The target is a nucleoside-diphosphate sugar epimerase from Burkholderiales.

Target sequence: MNSTNARTFGAGSRRDVCRTQSATSTPEIESLDIPATILRPAYFMQNERMVQQVIQGYGVYPVPIGSAGVAMIDARDIADVAVAELLRRDRAPVPLPRATLELVGPERLTGASVVRIWSAALGREVTYGGDDVAAFEGQMASMAPSWLAYDMRLMMAGIQKFGMHGADGAADRLQAMLGRPLRKYTDFVKQAIAAS

Starting nanobody, numbered sequentially along the chain: QVQLQESGGGLVQPGGSLRLSCAASGLSIIGKIASWYRQAPGKERELVATTNILGNRAQYADSVKGRFTISRDNAKNTVSLQMNSLKPEDTAVYYCNLVKIVGPTATNYWGQGTQVTVSS

Predicted structure:
């Protein structure tokens, strides 16, 4: 670990990209009123690599994301937004007010749309594996610490019930900040297959 | 405890038919990939027929297409293989397979096999 990583997330001392997605809020965080930007990322596209061999080998998308919609974001776009926001605050002539950025991708993905994308990219059928979050936790616990498996179940249940797509215009704001389109899930999938 | 029990194998003349059945216990066939494999002496095990996880589409090896039909009975928790127009080259031990997929994990369950012999 080097100081560059600490400085990237140290601007606005409460910036913890992974913690804001899965963290339980605490009174100590709420009592600090320092100028900062809080990044609230959606589900990372890169998490899909964990299940890629099942998708390709068995034709099943096994992540129980449901039908409410998750705006998966490419982790590279998270990094680019973090850098852009750090530079914006560093270059400001006065301290900027506290801000929160919802880091969402450009597409609200569902079990149905994800399997269409994988099927098209592979040239063969991929079927959605269903919504059973308890089964998902059980299998994740055999491969990861139990607390991580539990956190992933809670995240999937929330995605199923409420979606994970941010407020209207959240993706457009990120594209304006970056001066380019956000990376799309279709392109991520093609790149993942090519690298496999 | 998961068990897959095949039945319905036997000796049959060329051109005949057999229906194999696979009874699953300890695991529901719903939401699983169901397949039949076969292995002839001295050969590698080969896929014969498979269903997708919904059970609404099936795929077959070219050598059996049009002659074999895989089916499910969810109420009886059984998977079947109807084999028509049998040929001597269909002689093999036939295995039932279920695949349970959860997250990144695929767990294979296999039956013990049932012998099919096609001989005049």
């Amino acid at each position: 670990m080097n100081s560059t990583n600490a400085r990237t997330f140290g601007a606005g001392s409460r910036r913890d990209v992974c913690r804001t997605q899965s963290a339980t809020s605490t009174p100590e965080i709420e009592s600090l009123d320092i100028p900062a930007t809080i990044l609230r990322p959606a589900y990372f596209m890169q998490n899909e690599r964990m299940v890629q061999q099942v998708i390709q080998g068995y034709g099943v998308y096994p992540v129980p994301i449901g039908s409410a919609g998750v705006a998966m974001i490419d982790a590279r776009d998270i990094a680019d937004v973090a850098v852009a926001e750090l530079l914006r605050r560093d270059r400001a002539p006065v301290p900027l007010p506290r801000a929160t950025l919802e880091l969402v991708g450009p597409e609200r993905l569902t079990g149905a749309s994800v399997v269409r994308i994988w099927s098209a990219a592979l040239g063969r059928e991929v079927t959605y594996g269903g919504d059973d979050v308890a089964a998902f936790e059980g299998q994740m616990a055999s491969m990861a610490p139990s607390w991580l498996a539990y956190d992933m179940r809670l995240m999937m249940a929330g995605i199923q019930k409420f979606g994970m797509h941010g407020a209207d215009g959240a993706a457009d704001r990120l594209q304006a900040m970056l001066g380019r389109p956000l990376r799309k899930y279709t392109d991520f999938v093609k790149q993942a297959i090519a690298a496999s | 405890q998961v068990q897959l029990q095949e039945s319905g194998g036997g000796l049959v003349q060329p051109g005949g038919s057999l229906r194999l059945s696979c009874a699953a216990s300890g695991l529901s066939i719903i939401g699983k990939i169901a397949s039949w494999y076969r292995q002839a002496p001295g050969k590698e095990r080969e896929l014969v027929a498979t269903t997708n996880i919904l059970g609404n589409r099936a795929q077959y090896a070219d050598s059996v297409k049009g002659r074999f039909t895989i089916s499910r009975d969810n109420a009886k928790n059984t998977v079947s293989l109807q084999m028509n127009s049998l040929k001597p080259e269909d002689t093999a031990v036939y295995y039932c397979n279920l695949v349970k997929i959860v997250g990144p994990t695929a767990t294979n369950y296999w039956g013990q096999g049932t012998q099919v012999t096609v001989s005049s």

All structures and binding outcomes here are computed predictions, not measurements.

Problem. How does the starting nanobody respond to p.Ile30Thr + p.Arg57Thr + p.Ala106Val, one swap in each CDR loop?

Solution. Predicted binding is improved, and this variant becomes the parent. In CDR2, Thr57 trades arginine's salt bridge with target Glu125 for a hydrogen bond and close packing. In CDR3, Val106 offers target Tyr58 more hydrophobic surface than alanine, while position 30 still makes no steady contact. Binder Gly103 gains a backbone hydrogen bond with target Pro62, though binder Leu54 and Pro104 lose their packing against target Thr127 and Met50, respectively. No single swap can be credited.

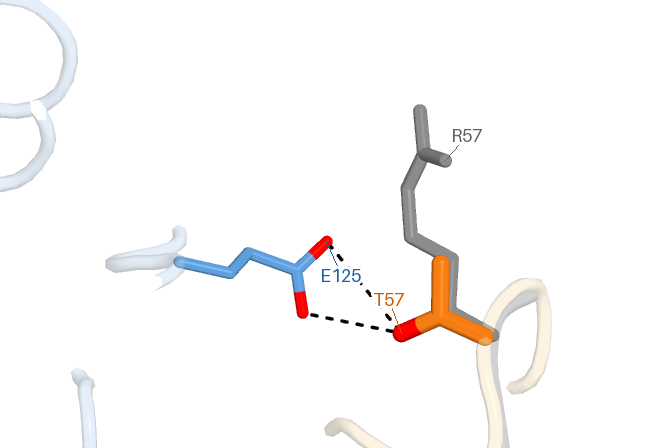
The p.Arg57Thr swap beside target Glu125, with the old side chain gray, the new one orange and the target blue. Throughout, dashed lines are the polar contacts of just the one model drawn; the discussion ignores those that don't recur across predictions.

Problem. What follows from p.Ile33Phe + p.Ile53Leu + p.Val106Ile, again spanning all three loops?

Solution. Predicted affinity falls sharply, so the parent stays. Its Ile33 and Val106 rest against target Tyr58, and Ile53 fits against target Val60, Thr127 and Gly129. The variant has no reliable bound pose. Since every swap remains hydrophobic, shape probably matters at one or more of these sites.

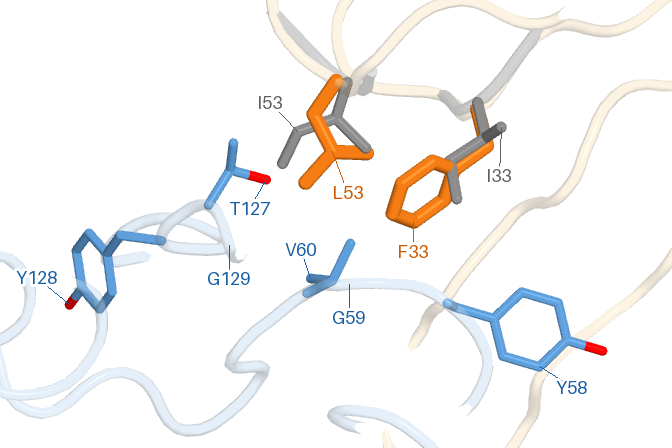
Swaps p.Ile53Leu + p.Ile33Phe, laid onto the parent's pose near target Tyr58, Val60 and Thr127.

Problem. What happens with p.Ile53Met + p.Thr57Gln + p.Thr105Phe, in CDR2 and CDR3?

Solution. The set is computed to be strongly unfavorable and is dropped. The parent's Thr57 and Thr105 hydrogen-bond to target Glu125 and Gln139, respectively. Glutamine has a different reach, phenylalanine lacks the hydroxyl, and methionine replaces branched Ile53 with a flexible chain. Any of these could explain why the variant cannot be placed confidently.

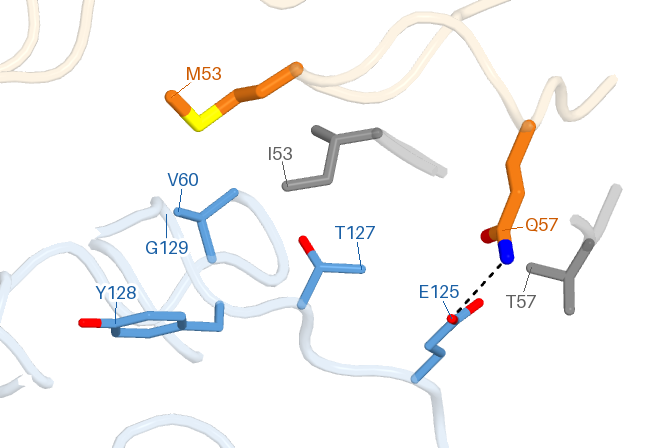
Swaps p.Ile53Met + p.Thr57Gln near target Val60, Glu125 and Thr127.

Problem. How does p.Asn52Leu + p.Ile53Ser + p.Val102Thr fare in the same two loops?

Solution. Predicted binding is greatly reduced, and the parent is kept. Leucine's side chain cannot reproduce the hydrogen bond from Asn52 to target Glu125. The other swaps put hydroxyls where Ile53 meets target Val60 and where Val102 meets target Ala135 and Gln139. Mismatched polarity is a plausible cause, though no dependable pose confirms it.

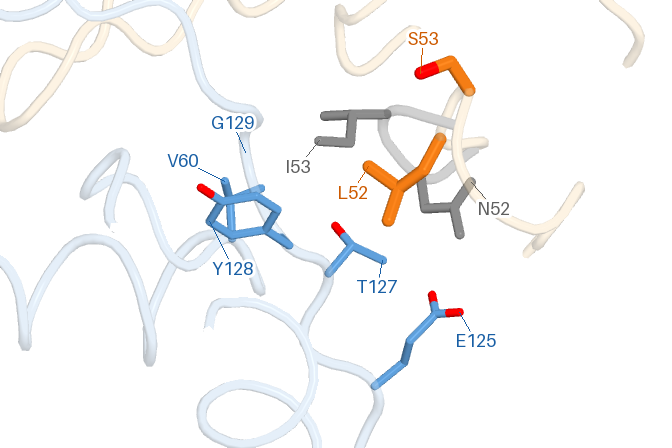
Swaps p.Asn52Leu + p.Ile53Ser, overlaid on the parent's pose by target Val60, Glu125 and Thr127.

Problem. What if only CDR2 changes, through p.Asn52Gln + p.Ile53Asn + p.Asn56His?

Solution. This is predicted to weaken binding greatly and is set aside. The new pose is uncertain. In the parent, Asn56 only grazes target Glu125, so the likelier costs are lengthening the amide at binder position 52 or losing the hydrophobic Ile53.

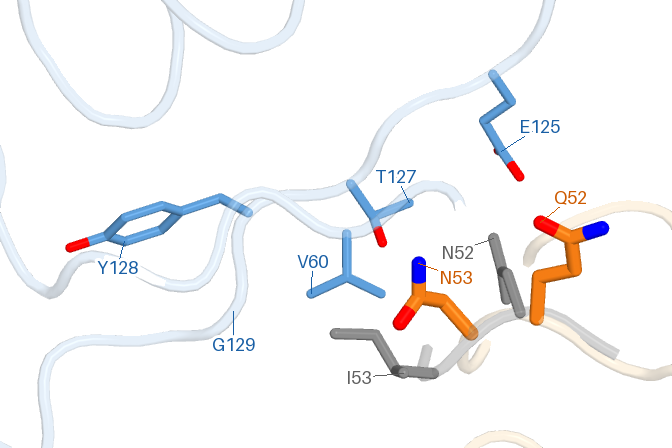
Swaps p.Ile53Asn + p.Asn52Gln on the parent's pose, with target Val60, Glu125 and Thr127.

Problem. What does p.Asn108Tyr do by itself in CDR3?

Solution. Predicted affinity falls steeply, and the parent stands. Binder Asn108 merely brushes target Tyr58, yet tyrosine here leaves no trustworthy complex. The large ring may not fit, but so faint an original contact does not explain the size of the loss.

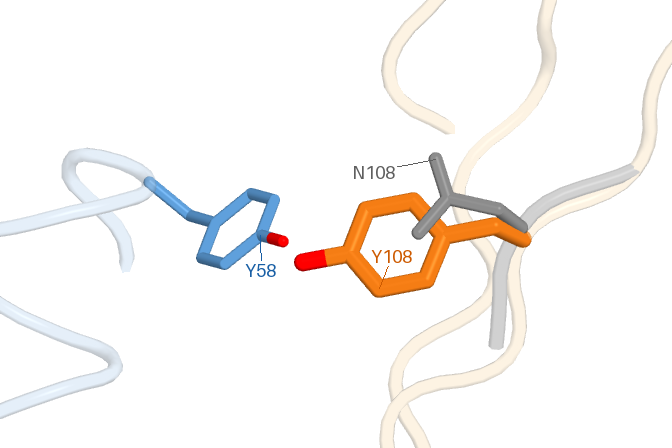
The p.Asn108Tyr swap, superimposed on the parent's pose beside target Tyr58.

Problem. What is the effect of shortening CDR1 and CDR3 side chains with p.Ile33Gly + p.Ile101Val + p.Thr105Ser?

Solution. The round is computed to be highly unfavorable, and nothing carries forward. The parent's Ile101 nestles among target Val54, Tyr58, Val60 and Pro62, with binder Ile33 also against Tyr58. Trimming them probably thins this hydrophobic cluster, while Ser105 may hold target Gln139 less well than threonine. The variant's own contacts are unresolved.

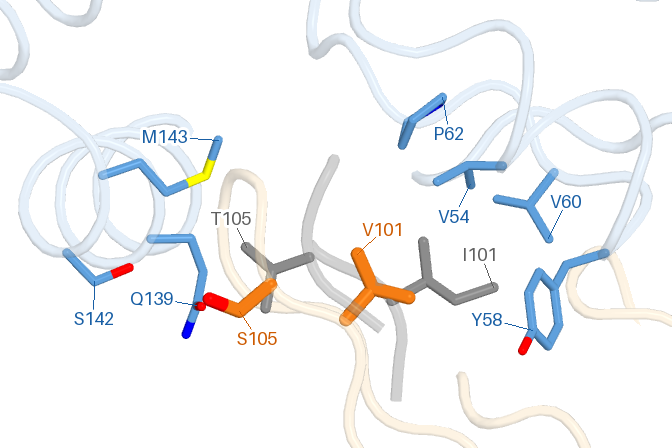
Swaps p.Ile101Val + p.Thr105Ser on the parent's pose, among target Val54, Tyr58, Val60, Pro62 and Gln139.

Problem. What comes of p.Pro104Ala + p.Thr105Arg + p.Asn108His, all in CDR3?

Solution. The combination is predicted to strengthen binding and becomes the parent. His108 turns a glancing contact with target Tyr58 into a hydrogen bond, and Arg105 hydrogen-bonds to target Ser142 where threonine engaged Gln139. Ala104 makes only light contacts, giving up proline's packing against target Val51, Met140 and Met143, and the backbone bond from binder Gly103 to target Pro62 disappears. The new polar contacts may outweigh these losses, but the swaps are not tested separately.

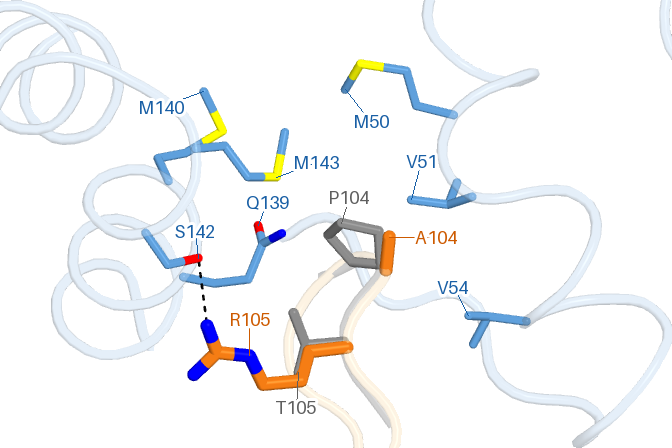
Swaps p.Pro104Ala + p.Thr105Arg near target Val51, Gln139, Met140, Ser142 and Met143.

Problem. How does this parent take p.Asn52Asp in CDR2?

Solution. Predicted binding is severely reduced, so Asn52 stays. Its amide hydrogen-bonds to target Glu125 and lies against target Thr127. Aspartate is similar in size, but lacks the donor group and brings a negative charge next to the glutamate. That likely explains why no convincing pose emerges.

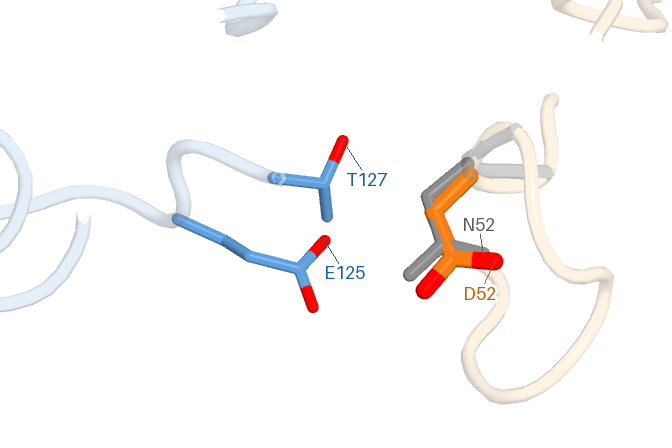
The p.Asn52Asp swap, laid onto the parent's pose by target Glu125 and Thr127.

Problem. Where does p.Ile53Ala + p.Gly103Arg + p.Val106Asp, in CDR2 and CDR3, lead?

Solution. Predicted affinity falls a long way, and the swaps are discarded. Alanine removes much of the side chain that meets target Val60 and Thr127. Charges also arrive in nonpolar surroundings, since Gly103 skims target Val51, Val54 and Pro62, and Val106 leans on target Tyr58. Without a reliable pose, each remains a possible cause.

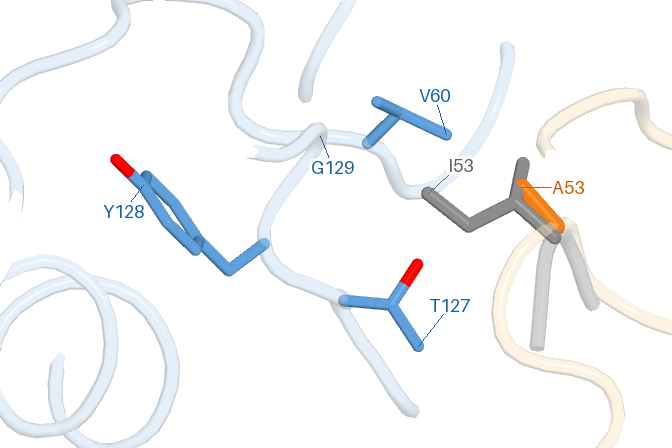
The p.Ile53Ala swap on the parent's pose, near target Val60, Thr127 and Gly129.

Problem. What does the lone CDR3 swap p.His108Val do?

Solution. It is computed to be very unfavorable, and His108 is retained. Valine cannot make histidine's hydrogen bond to target Tyr58, and the binder's placement becomes uncertain. Taken with the asparagine and tyrosine variants, this suggests a preference for a polar side chain of moderate size.

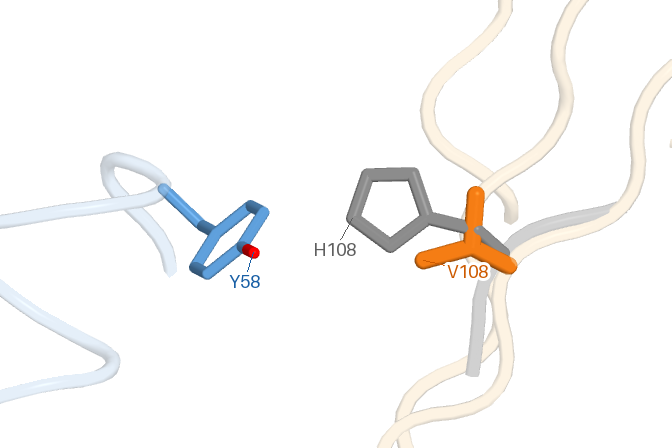
The p.His108Val swap, overlaid on the parent's pose next to target Tyr58.

Problem. How does p.Asn56Thr + p.Val102Ile + p.Val106Lys, across CDR2 and CDR3, compare with the parent?

Solution. Predicted binding is much reduced, and the parent continues. No credible pose is found. Lys106 would put a charge where valine meets target Tyr58, and Ile102 might crowd target Ala135 and Gln139. Binder Asn56 hardly reaches target Glu125, so its replacement seems a less likely cause.

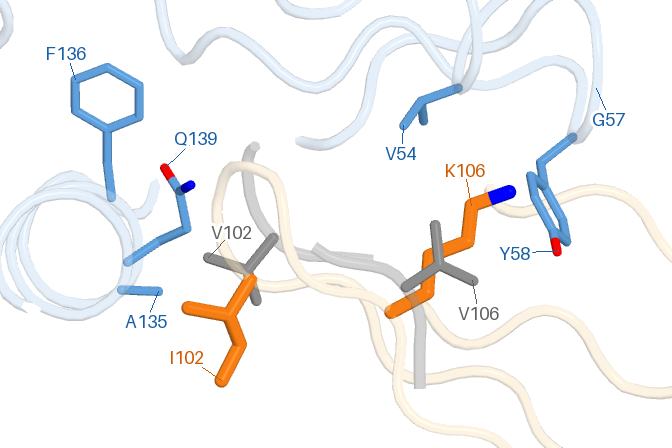
Swaps p.Val102Ile + p.Val106Lys on the parent's pose, with target Tyr58, Ala135 and Gln139.

Problem. What results from p.Ile33Arg + p.Asn52Ser + p.Ala104Pro, one swap per loop?

Solution. The trio is predicted to weaken binding sharply and is not kept. Its pose is unreliable, but earlier parents accommodate Pro104, which points toward the other swaps. Arg33 replaces a hydrophobic partner of target Tyr58, and Ser52 may be too short to reach target Glu125.

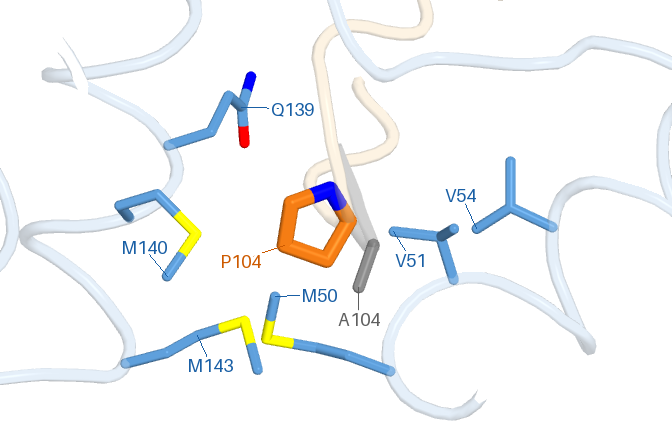
The p.Ala104Pro swap near target Met50, Val51, Met140 and Met143.

Problem. What happens when p.Gly103Tyr alone is made in CDR3?

Solution. Predicted affinity rises greatly, making this the parent. Where glycine only skims the surface, Tyr103 settles against target Met50, Val51, Val63, Phe136 and Met140. Binder Arg105 exchanges its hydrogen bond to target Ser142 for packing against target Gln139. The gain belongs to this one swap, probably because the ring fills a hydrophobic hollow that glycine leaves empty and that a charged arginine would suit poorly.

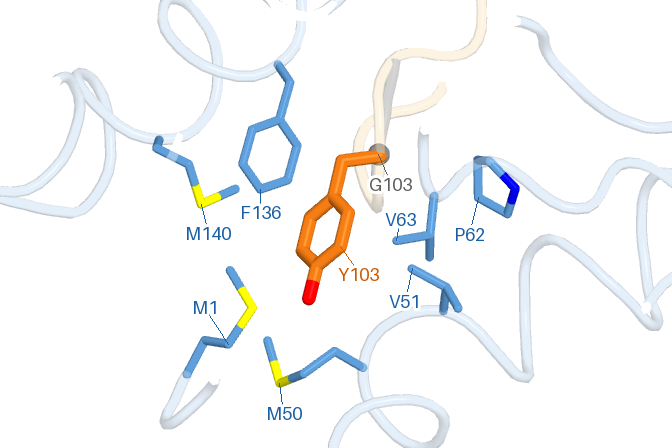
The p.Gly103Tyr swap among target Met50, Val51, Val63, Phe136 and Met140.

Problem. How does p.Val99Pro + p.Ala104Ser + p.Val106Leu, also in CDR3, turn out?

Solution. It is computed to be strongly unfavorable, leaving the parent in place. There, Val99 and Val106 both contact target Tyr58, while Ala104 lightly touches target Met50, Val51 and Val54. Proline could distort the backbone, leucine could fit the ring poorly, and serine adds polarity near nonpolar residues. The modelled complex is too uncertain to separate these explanations.

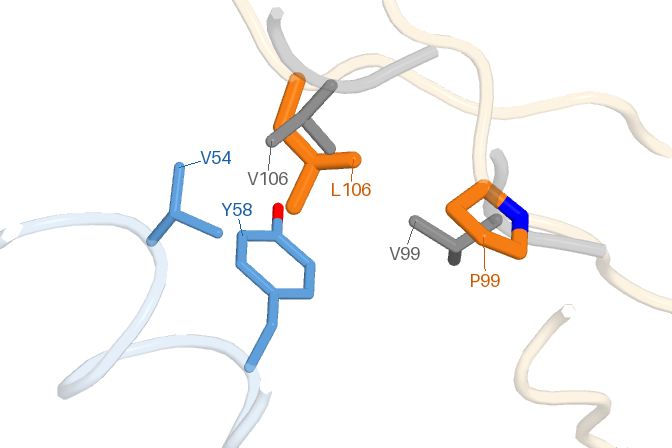
Swaps p.Val106Leu + p.Val99Pro, superimposed on the parent's pose by target Val54 and Tyr58.

The best design overall carries p.Ile30Thr + p.Arg57Thr + p.Gly103Tyr + p.Pro104Ala + p.Thr105Arg + p.Ala106Val + p.Asn108His. Its predicted binding is greatly improved over the start, and its interface is modelled with confidence.

Final sequence: QVQLQESGGGLVQPGGSLRLSCAASGLSITGKIASWYRQAPGKERELVATTNILGNTAQYADSVKGRFTISRDNAKNTVSLQMNSLKPEDTAVYYCNLVKIVYARVTHYWGQGTQVTVSS

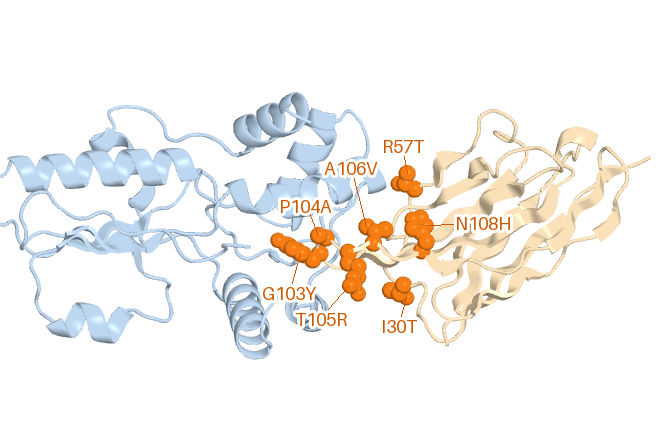
The whole final complex, with the target pale blue, the binder pale orange and side chains that differ from the start as orange spheres.

For this target, the predictions favor an aromatic ring at binder position 103, facing the hydrophobic patch around target Met50, Phe136 and Met140. They also favor branched aliphatic side chains on the binder: Ile33, Val99, Ile101 and Val106 around target Tyr58, Ile53 against target Val60 and Thr127, and Val102 by target Ala135 and Gln139. The preferred polar partners are binder Asn52 and Thr57 for target Glu125, and binder His108 for target Tyr58.

Single swaps argue against aspartate at binder position 52 and against valine or tyrosine at 108. With less certainty, because those swaps come in groups, the predictions also discourage resizing the aliphatic contacts or making them polar or charged.